Side-chain swaps in a nanobody against a MaoC-like protein

The target is a MaoC-like domain-containing protein from the Parcubacteria group, possibly a single domain of it: MTHEYTPNTYVFDELTIGQSYEFTRVIKDTDIKIFSELTGDRNPLHVDSEYARTTQFGGVVAHGMLVSSLFSTLVGMYLPGKYCLYLSQDLQFRNPLRPNEEVRVHGKIISKHASLRIIEIRTVVFGANDKVMVDGLAKVKVLK

The starting binder is a 112-residue nanobody: EVQLVESGGGLVQAGGSLRLSCVASGITIRYKQMAWYRQPPGNERDWVATIDRRGTSYADSVKGRFTVSRDNAKNTLYLQMNSLEPEDTATYYCWDGNNRIWGQGTLVTVSS

This is the structural model for those sequences.
């Protein structure tokens, strides 16, 4: 109640092509557990270290969908924030993320459709050395 | 009653530096979404930088050269502009996201 995580409040006419936002996040092993429990995705690649060690990944990795869920934070809290209606999200899972690694989440407005009040945001999760972990495109209606 | 007043613009040679100030009255800028925009001559207004509760973000064209900051005690937003280029010539506007208030702008001219 007294602690406020206030979203940004861009309205459509305040948003410009090339405008961007980014933030960092650590996906912890406990977050992976919570996501598995929440969604039911308990694939051994994410939750069974003995099995995961035998795969080409050499150990457990975060769900691609968990890593991608950070785009919800980007769009819903920051760019554009409060007045968003999230219409669609294309995703490409480029590289697996290991637990407890820091990522940088980046969004950049690449188009505006004035009559529809829709922006398209290129959304990327970067790992170490700017390695692309997830790449995609969000389509978002700006309600105000 | 809410006002944003920019200052610090002027003529500067390429490679130089300027610091723009935006003094707010009628609101407290602490934790608020604030931004700088600029309008080059004959062009549309472009986004430059945002500061909010979590941090800062910058347009690609200014990243590494410009820094946005605020002094809560003085209720003032700053834009430190280093390594200025002629392409940075524009009227710079301070913006308050909560009240949708723009300042009147301050002109920056960067000569070759």
């Amino acid at each position: 109640m007294t602690h406020e995580y206030t979203p940004n409040t861009y309205v459509f006419d305040e948003l410009t092509i090339g405008q961007s936002y980014e933030f960092t996040r650590v996906i912890k092993d406990t977050d992976i557990k919570i996501f598995s429990e929440l969604t039911g995705d308990r694939n051994p690649l994410h939750v069974d270290s003995e099995y995961a060690r035998t795969t080409q990944f050499g150990g457990v990795v975060a769900h691609g969908m968990l890593v991608s869920s950070l785009f919800s934070t980007l769009v819903g809290m920051y760019l554009p924030g409060k007045y968003c209606l999230y219409l669609s999200q294309d995703l490409q899972f480029r590289n697996p993320l290991r637990p407890n690694e820091e990522v940088r989440v980046h969004g950049k407005i690449i188009s505006k459709h004035a009559s529809l009040r829709i922006i398209e945001i290129r959304t990327v999760v970067f790992g170490a050395n700017d390695k692309v972990m997830v790449d995609g495109l969000a389509k978002v209606k700006v309600l105000k | 009653e809410v006002q944003l007043v920019e200052s610090g613009g002027g003529l500067v040679q390429a490679g130089g530096s300027l610091r723009l100030s935006c003094v707010a009255s009628g609101i407290t800028i602490r934790y608020k979404q604030m931004a700088w925009y600029r309008q080059p001559p004959g062009n549309e207004r472009d986004w430059v930088a945002t500061i909010d509760r979590r941090g800062t973000s910058y347009a690609d064209s200014v990243k590494g050269r410009f820094t946005v900051s605020r002094d809560n005690a003085k209720n003032t937003l700053y834009l430190q502009m280093n390594s200025l280029e002629p392409e940075d010539t524009a009227t710079y506007y301070c913006w308050d996201g909560n009240n949708r208030i723009w300042g009147q702008g301050t002109l920056v001219t960067v000569s070759s």

The site spans the target's N-terminal loop around Asn8 to Tyr10, a strand around Tyr21, and the helical residues Glu14 and Tyr78. The nanobody, numbered sequentially rather than by an antibody scheme, meets it with all three CDRs and some framework. Every structure and binding effect here is computed, not measured. Each mutant is made from the best design so far, the working design, and compared with it.

Arg53Lys/Ser57Asp is predicted to bind worse than the starting design. In CDR2, Arg53 grazes the target's Glu4 and Ser57 rests against its Tyr21. The mutant has no reliable pose. A carboxylate beside that aromatic ring may be unwelcome, but the two swaps cannot be separated.

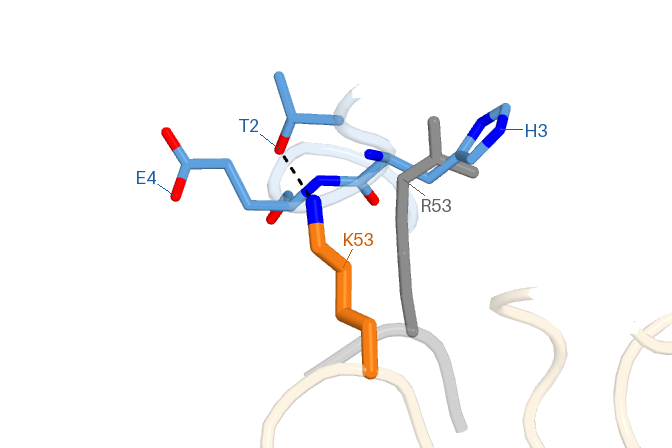
Arg53Lys near the target's Thr2, His3 and Glu4, with the old side chain gray, the new one orange and target residues blue. Only one of the repeated predictions is pictured each time, with dashes for its possible hydrogen bonds; only those that persist from model to model count as bonds in the text.

With Tyr31Trp/Ser57Gly, the modelled association is favored, and this becomes the working design. Trp31 in CDR1 brushes the target's His3, where tyrosine had no steady contact, and Gly57 only skims its Ser20 and Tyr21. Nearby, the backbones of binder Gly55 and Thr56 gain hydrogen bonds to the target's Tyr21 and Glu22, though binder Gln33 and Trp95 lose bonds elsewhere. Glycine may let CDR2 settle against the strand, but neither swap is tested alone.

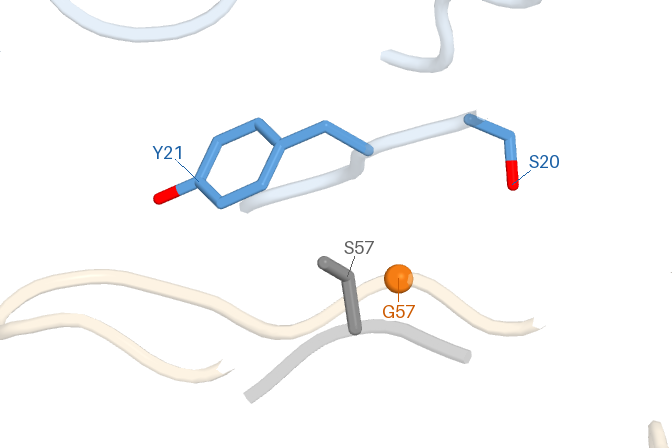
Ser57Gly beside the target's Ser20 and Tyr21.

For Gly55Trp, predicted binding drops sharply. Gly55 bonds to the target's Tyr21 through its backbone, and with tryptophan no dependable pose emerges. An indole probably cannot fit where the chains come so close.

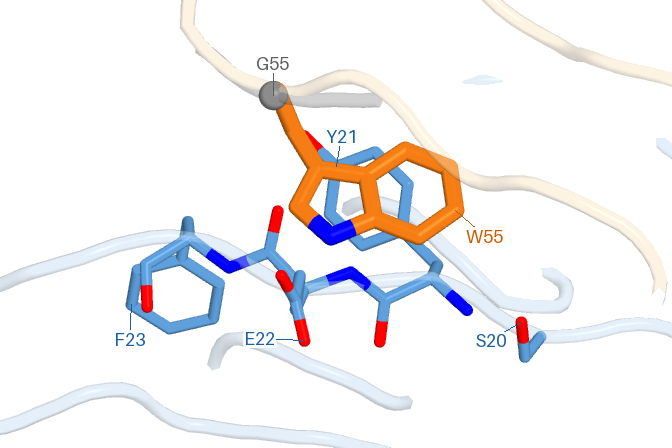
Gly55Trp laid onto the earlier design's pose, with the target's Ser20 to Phe23.

Gly97Thr greatly reduces predicted engagement. This CDR3 glycine makes only glancing contact with the target's Thr9, and the mutant cannot be placed with confidence. So light a contact explains little, though a branched side chain could crowd the loop.

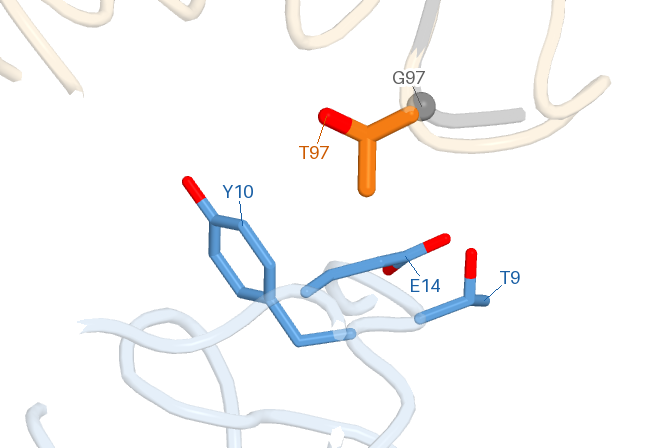
Gly97Thr near the target's Thr9, Tyr10 and Glu14.

With Thr56Val/Arg100Pro, the modelled complex weakens greatly and its pose becomes uncertain. Thr56 pairs backbone to backbone with the target's Glu22, which valine could in principle still do. Arg100 in CDR3 bonds to the backbone of the target's Thr9 and forms a salt bridge with its Glu14, roles a proline side chain cannot fill. Either swap could contribute.

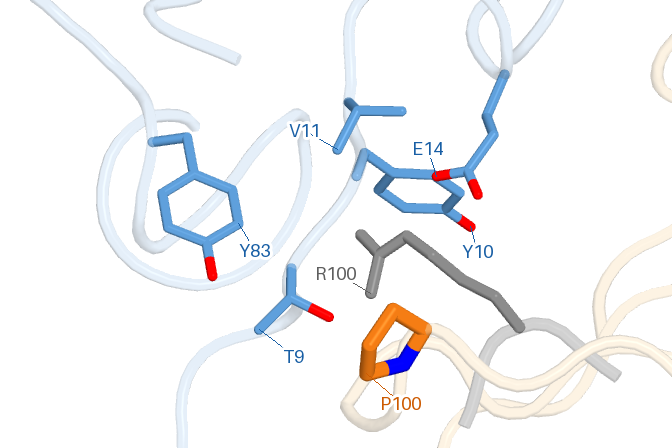
Arg100Pro by the target's Thr9, Tyr10, Val11 and Glu14.

The model says Arg53Glu strengthens the interface considerably, so it joins the working design. Arginine lay against the target's Glu4, whereas glutamate sits against its His3 and Tyr5, and binder Gln33 regains a hydrogen bond to the target's Thr9. Giving up an oppositely charged neighbor looks costly, but the shorter side chain may fit this stretch better.

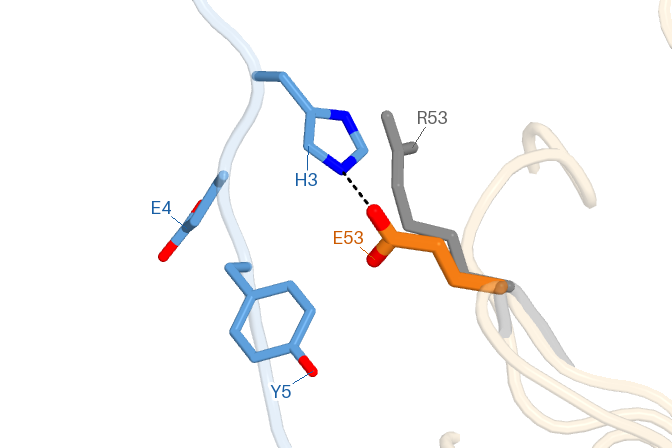
Arg53Glu with the target's His3, Glu4 and Tyr5.

Asp52Glu is predicted to bind far worse. Asp52 in CDR2 hydrogen-bonds to the target's Asn8 and Tyr21 and nestles against its Tyr21 and Tyr78. Glutamate keeps the charge yet yields no trustworthy pose, which suggests that one extra methylene carries the carboxylate past its partners.

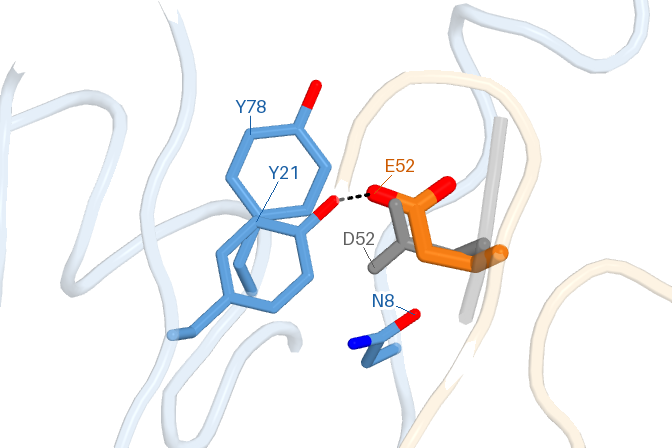
Asp52Glu among the target's Asn8, Tyr21 and Tyr78.

With Arg100Pro alone, the computed association is strongly disfavored, and no settled pose appears. Proline removes the hydrogen bonds to the target's Thr9 and the salt bridge to its Glu14, and may also distort CDR3. This swap could account for the earlier Thr56Val/Arg100Pro result, leaving valine's effect unknown.

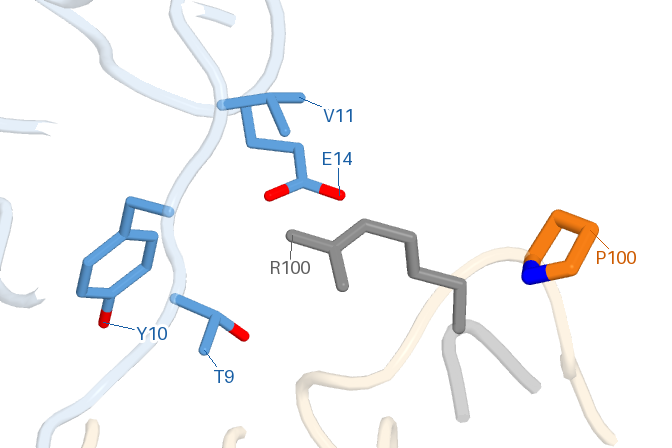
Arg100Pro laid onto the earlier design's pose, with the target's Thr9, Tyr10, Val11 and Glu14.

For Trp31Tyr/Arg54Gly, expected binding falls steeply. Tyr31 lies against the target's His3, where tryptophan has no steady contact in this working design. In CDR2, however, Arg54 packs against the target's Phe23 and Tyr78, which glycine hardly reaches, and binder Gln33 loses a bond to the target's Thr9. Lost packing is a plausible cause, though the swaps come together.

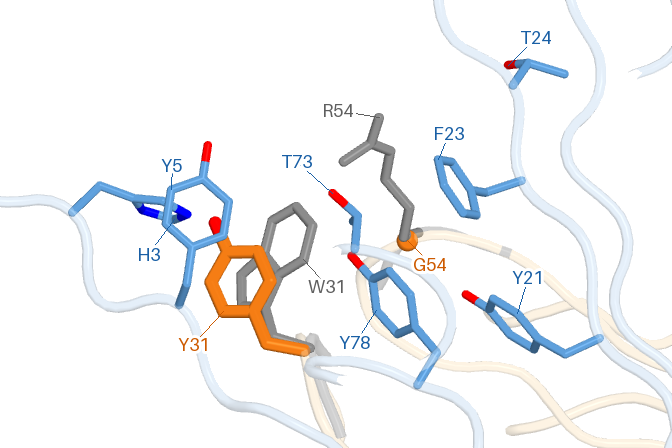
Arg54Gly and Trp31Tyr, with target residues including His3, Tyr21, Phe23 and Tyr78.

Gln33Ser cuts predicted engagement heavily. Gln33 in CDR1 leans on the target's Asn8 and hydrogen-bonds to its Thr9, including the backbone. Serine gives no convincing pose, perhaps because its hydroxyl falls short of this loop.

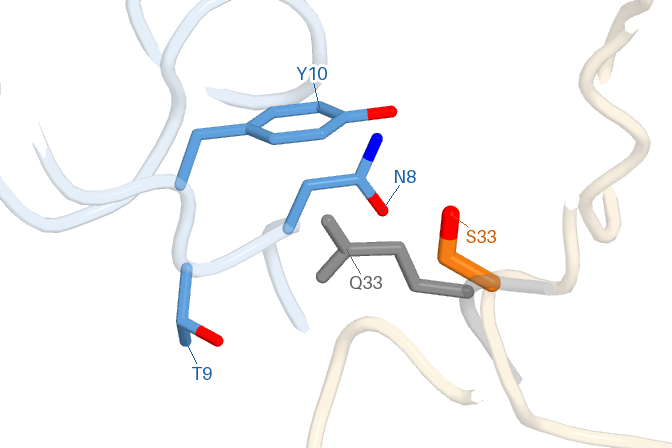
Gln33Ser facing the target's Asn8, Thr9 and Tyr10.

With Thr56Asp/Gly97Arg, the modelled complex is much weaker and has no clear pose. Aspartate puts a negative charge beside the target's Glu22, the backbone partner of Thr56, while arginine adds bulk near the target's Thr9. Crowding would fit the Gly97Thr result, but either swap may be responsible.

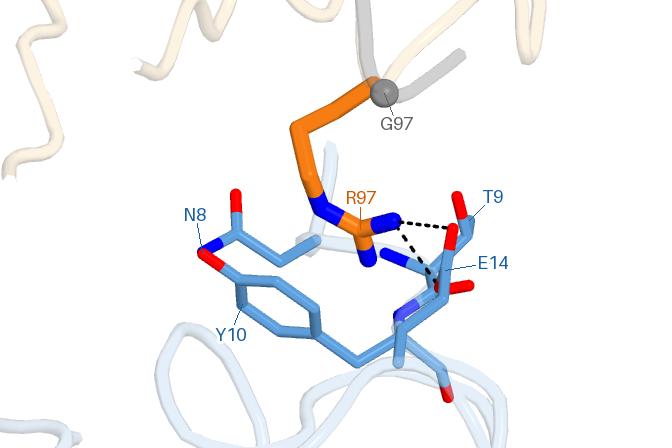
Gly97Arg near the target's Asn8, Thr9, Tyr10 and Glu14.

The model says Gln33Asn makes the interface much stronger, and it is carried forward. Asparagine stays against the target's Asn8 but trades the Thr9 hydrogen bonds for bonding to its Tyr10. Binder Glu53 now packs against and bonds to the target's Tyr78, and binder Arg100 adds packing on its Glu14. Taken with serine, this suggests that the position suits an amide, and that the shorter one lets the surrounding loops seat better.

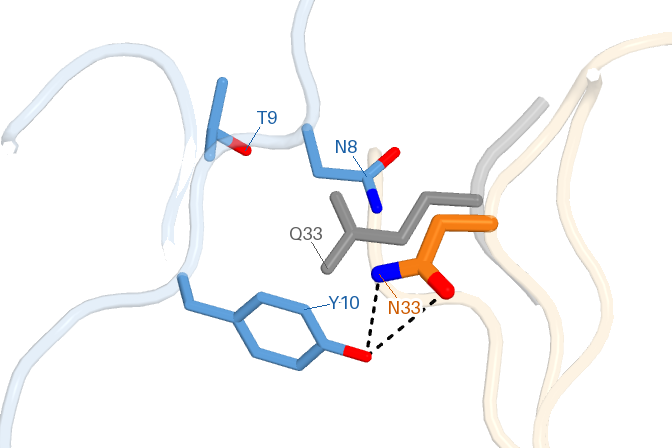
Gln33Asn facing the target's Asn8, Thr9 and Tyr10.

Tyr58Gln/Trp95Leu is predicted to bind much more poorly, with no dependable pose. Tyr58 in CDR2 bonds to the target's Ser20 through its backbone, while Trp95 in CDR3 lies across the target's Tyr10 and Glu14. Leucine offers less surface than an indole, but the tyrosine ring could also help support CDR2, so the cause is unresolved.

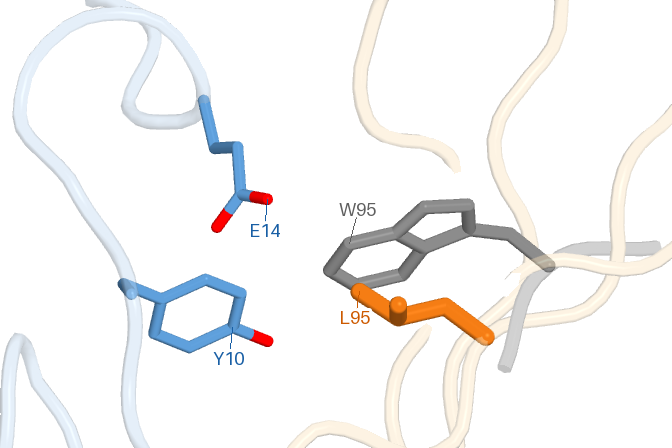
Trp95Leu against the target's Tyr10 and Glu14.

With Arg54Pro, the computed association is disfavored. Proline keeps contact with the target's Tyr78 and removes a like charge near its Arg25, but no longer reaches its Phe23. Binder Glu53 also loses its packing on the target's Tyr5 and its bonds to His3 and Tyr78. Arginine's long side chain seems worth the repulsion, although proline may also bend the loop.

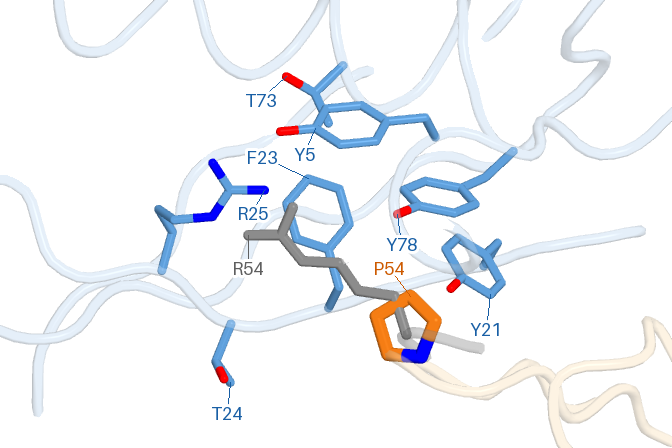
Arg54Pro, with target residues including Tyr5, Phe23, Arg25 and Tyr78.

For Gly55Asp, predicted binding plunges. No reliable pose remains to show the backbone bond to the target's Tyr21. Since a small acid fares as poorly as a large aromatic, the position probably needs glycine's tiny size or backbone freedom.

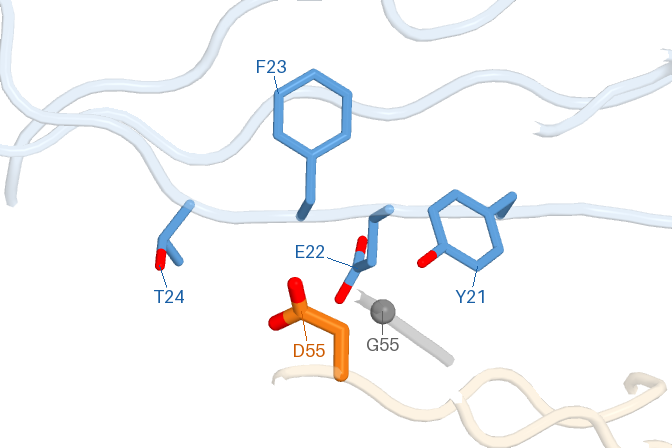
Gly55Asp beside the target's Tyr21 to Thr24.

Trp31Tyr/Glu53Arg leaves predicted engagement about the same, and the working design stays. Tyr31 still rests on the target's His3 but lacks the hydrogen bond that Trp31 now makes there. Arg53 gives up glutamate's contacts with the target's Tyr5, Thr6 and Tyr78, instead packing on His3 and Glu4 and bonding to the His3 backbone. Binder Arg54 gains a bond to the backbone of the target's Thr24. Glutamate's earlier advantage therefore seems to depend on its surroundings rather than on charge alone.

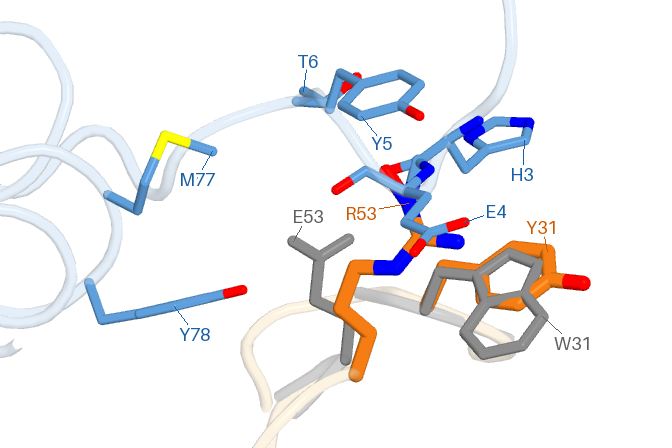
Glu53Arg and Trp31Tyr, with target residues including His3, Glu4, Tyr5 and Tyr78.

The best design carries Tyr31Trp/Gln33Asn/Arg53Glu/Ser57Gly and is predicted to bind far better than the start, with a confidently modelled interface: EVQLVESGGGLVQAGGSLRLSCVASGITIRWKNMAWYRQPPGNERDWVATIDERGTGYADSVKGRFTVSRDNAKNTLYLQMNSLEPEDTATYYCWDGNNRIWGQGTLVTVSS

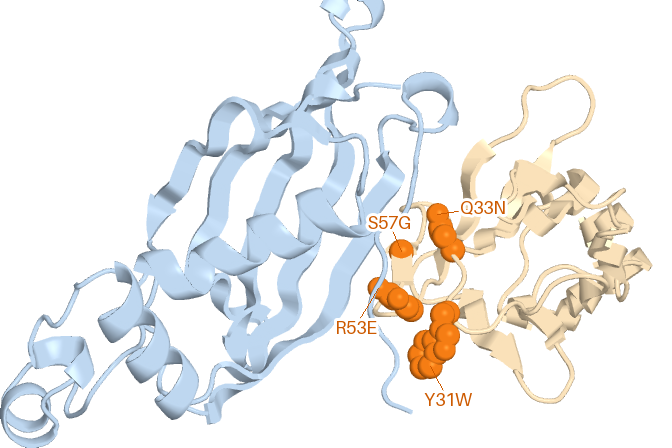
The whole final complex, with the target pale blue, the binder pale orange and side chains that differ from the start as orange spheres.

Against this target, the predictions favor a CDR2 that lies close along the strand from Ser20 to Glu22, bonding through the backbones of binder Gly55, Thr56 and Tyr58. They favor short polar side chains around the target's Asn8, with binder Asp52 also reaching its Tyr21 and Asn33 its Tyr10. Longer side chains suit the target's Phe23 and Tyr78, covered by binder Arg54, and its Thr9 and Glu14, held by Arg100. Trp95 supplies an aromatic face for the target's Tyr10, while framework Trp47 and Asp60, never varied, meet the strand and the target's Lys108.

Binder positions 31 and 53 appear more forgiving, since Trp with Glu and Tyr with Arg perform alike once Asn33 is present. Gly57 is favored, though only tested alongside Trp31. The predictions argue against adding side chains at 55 or 97, lengthening Asp52, shrinking position 33 to serine, or putting proline at 54 or 100.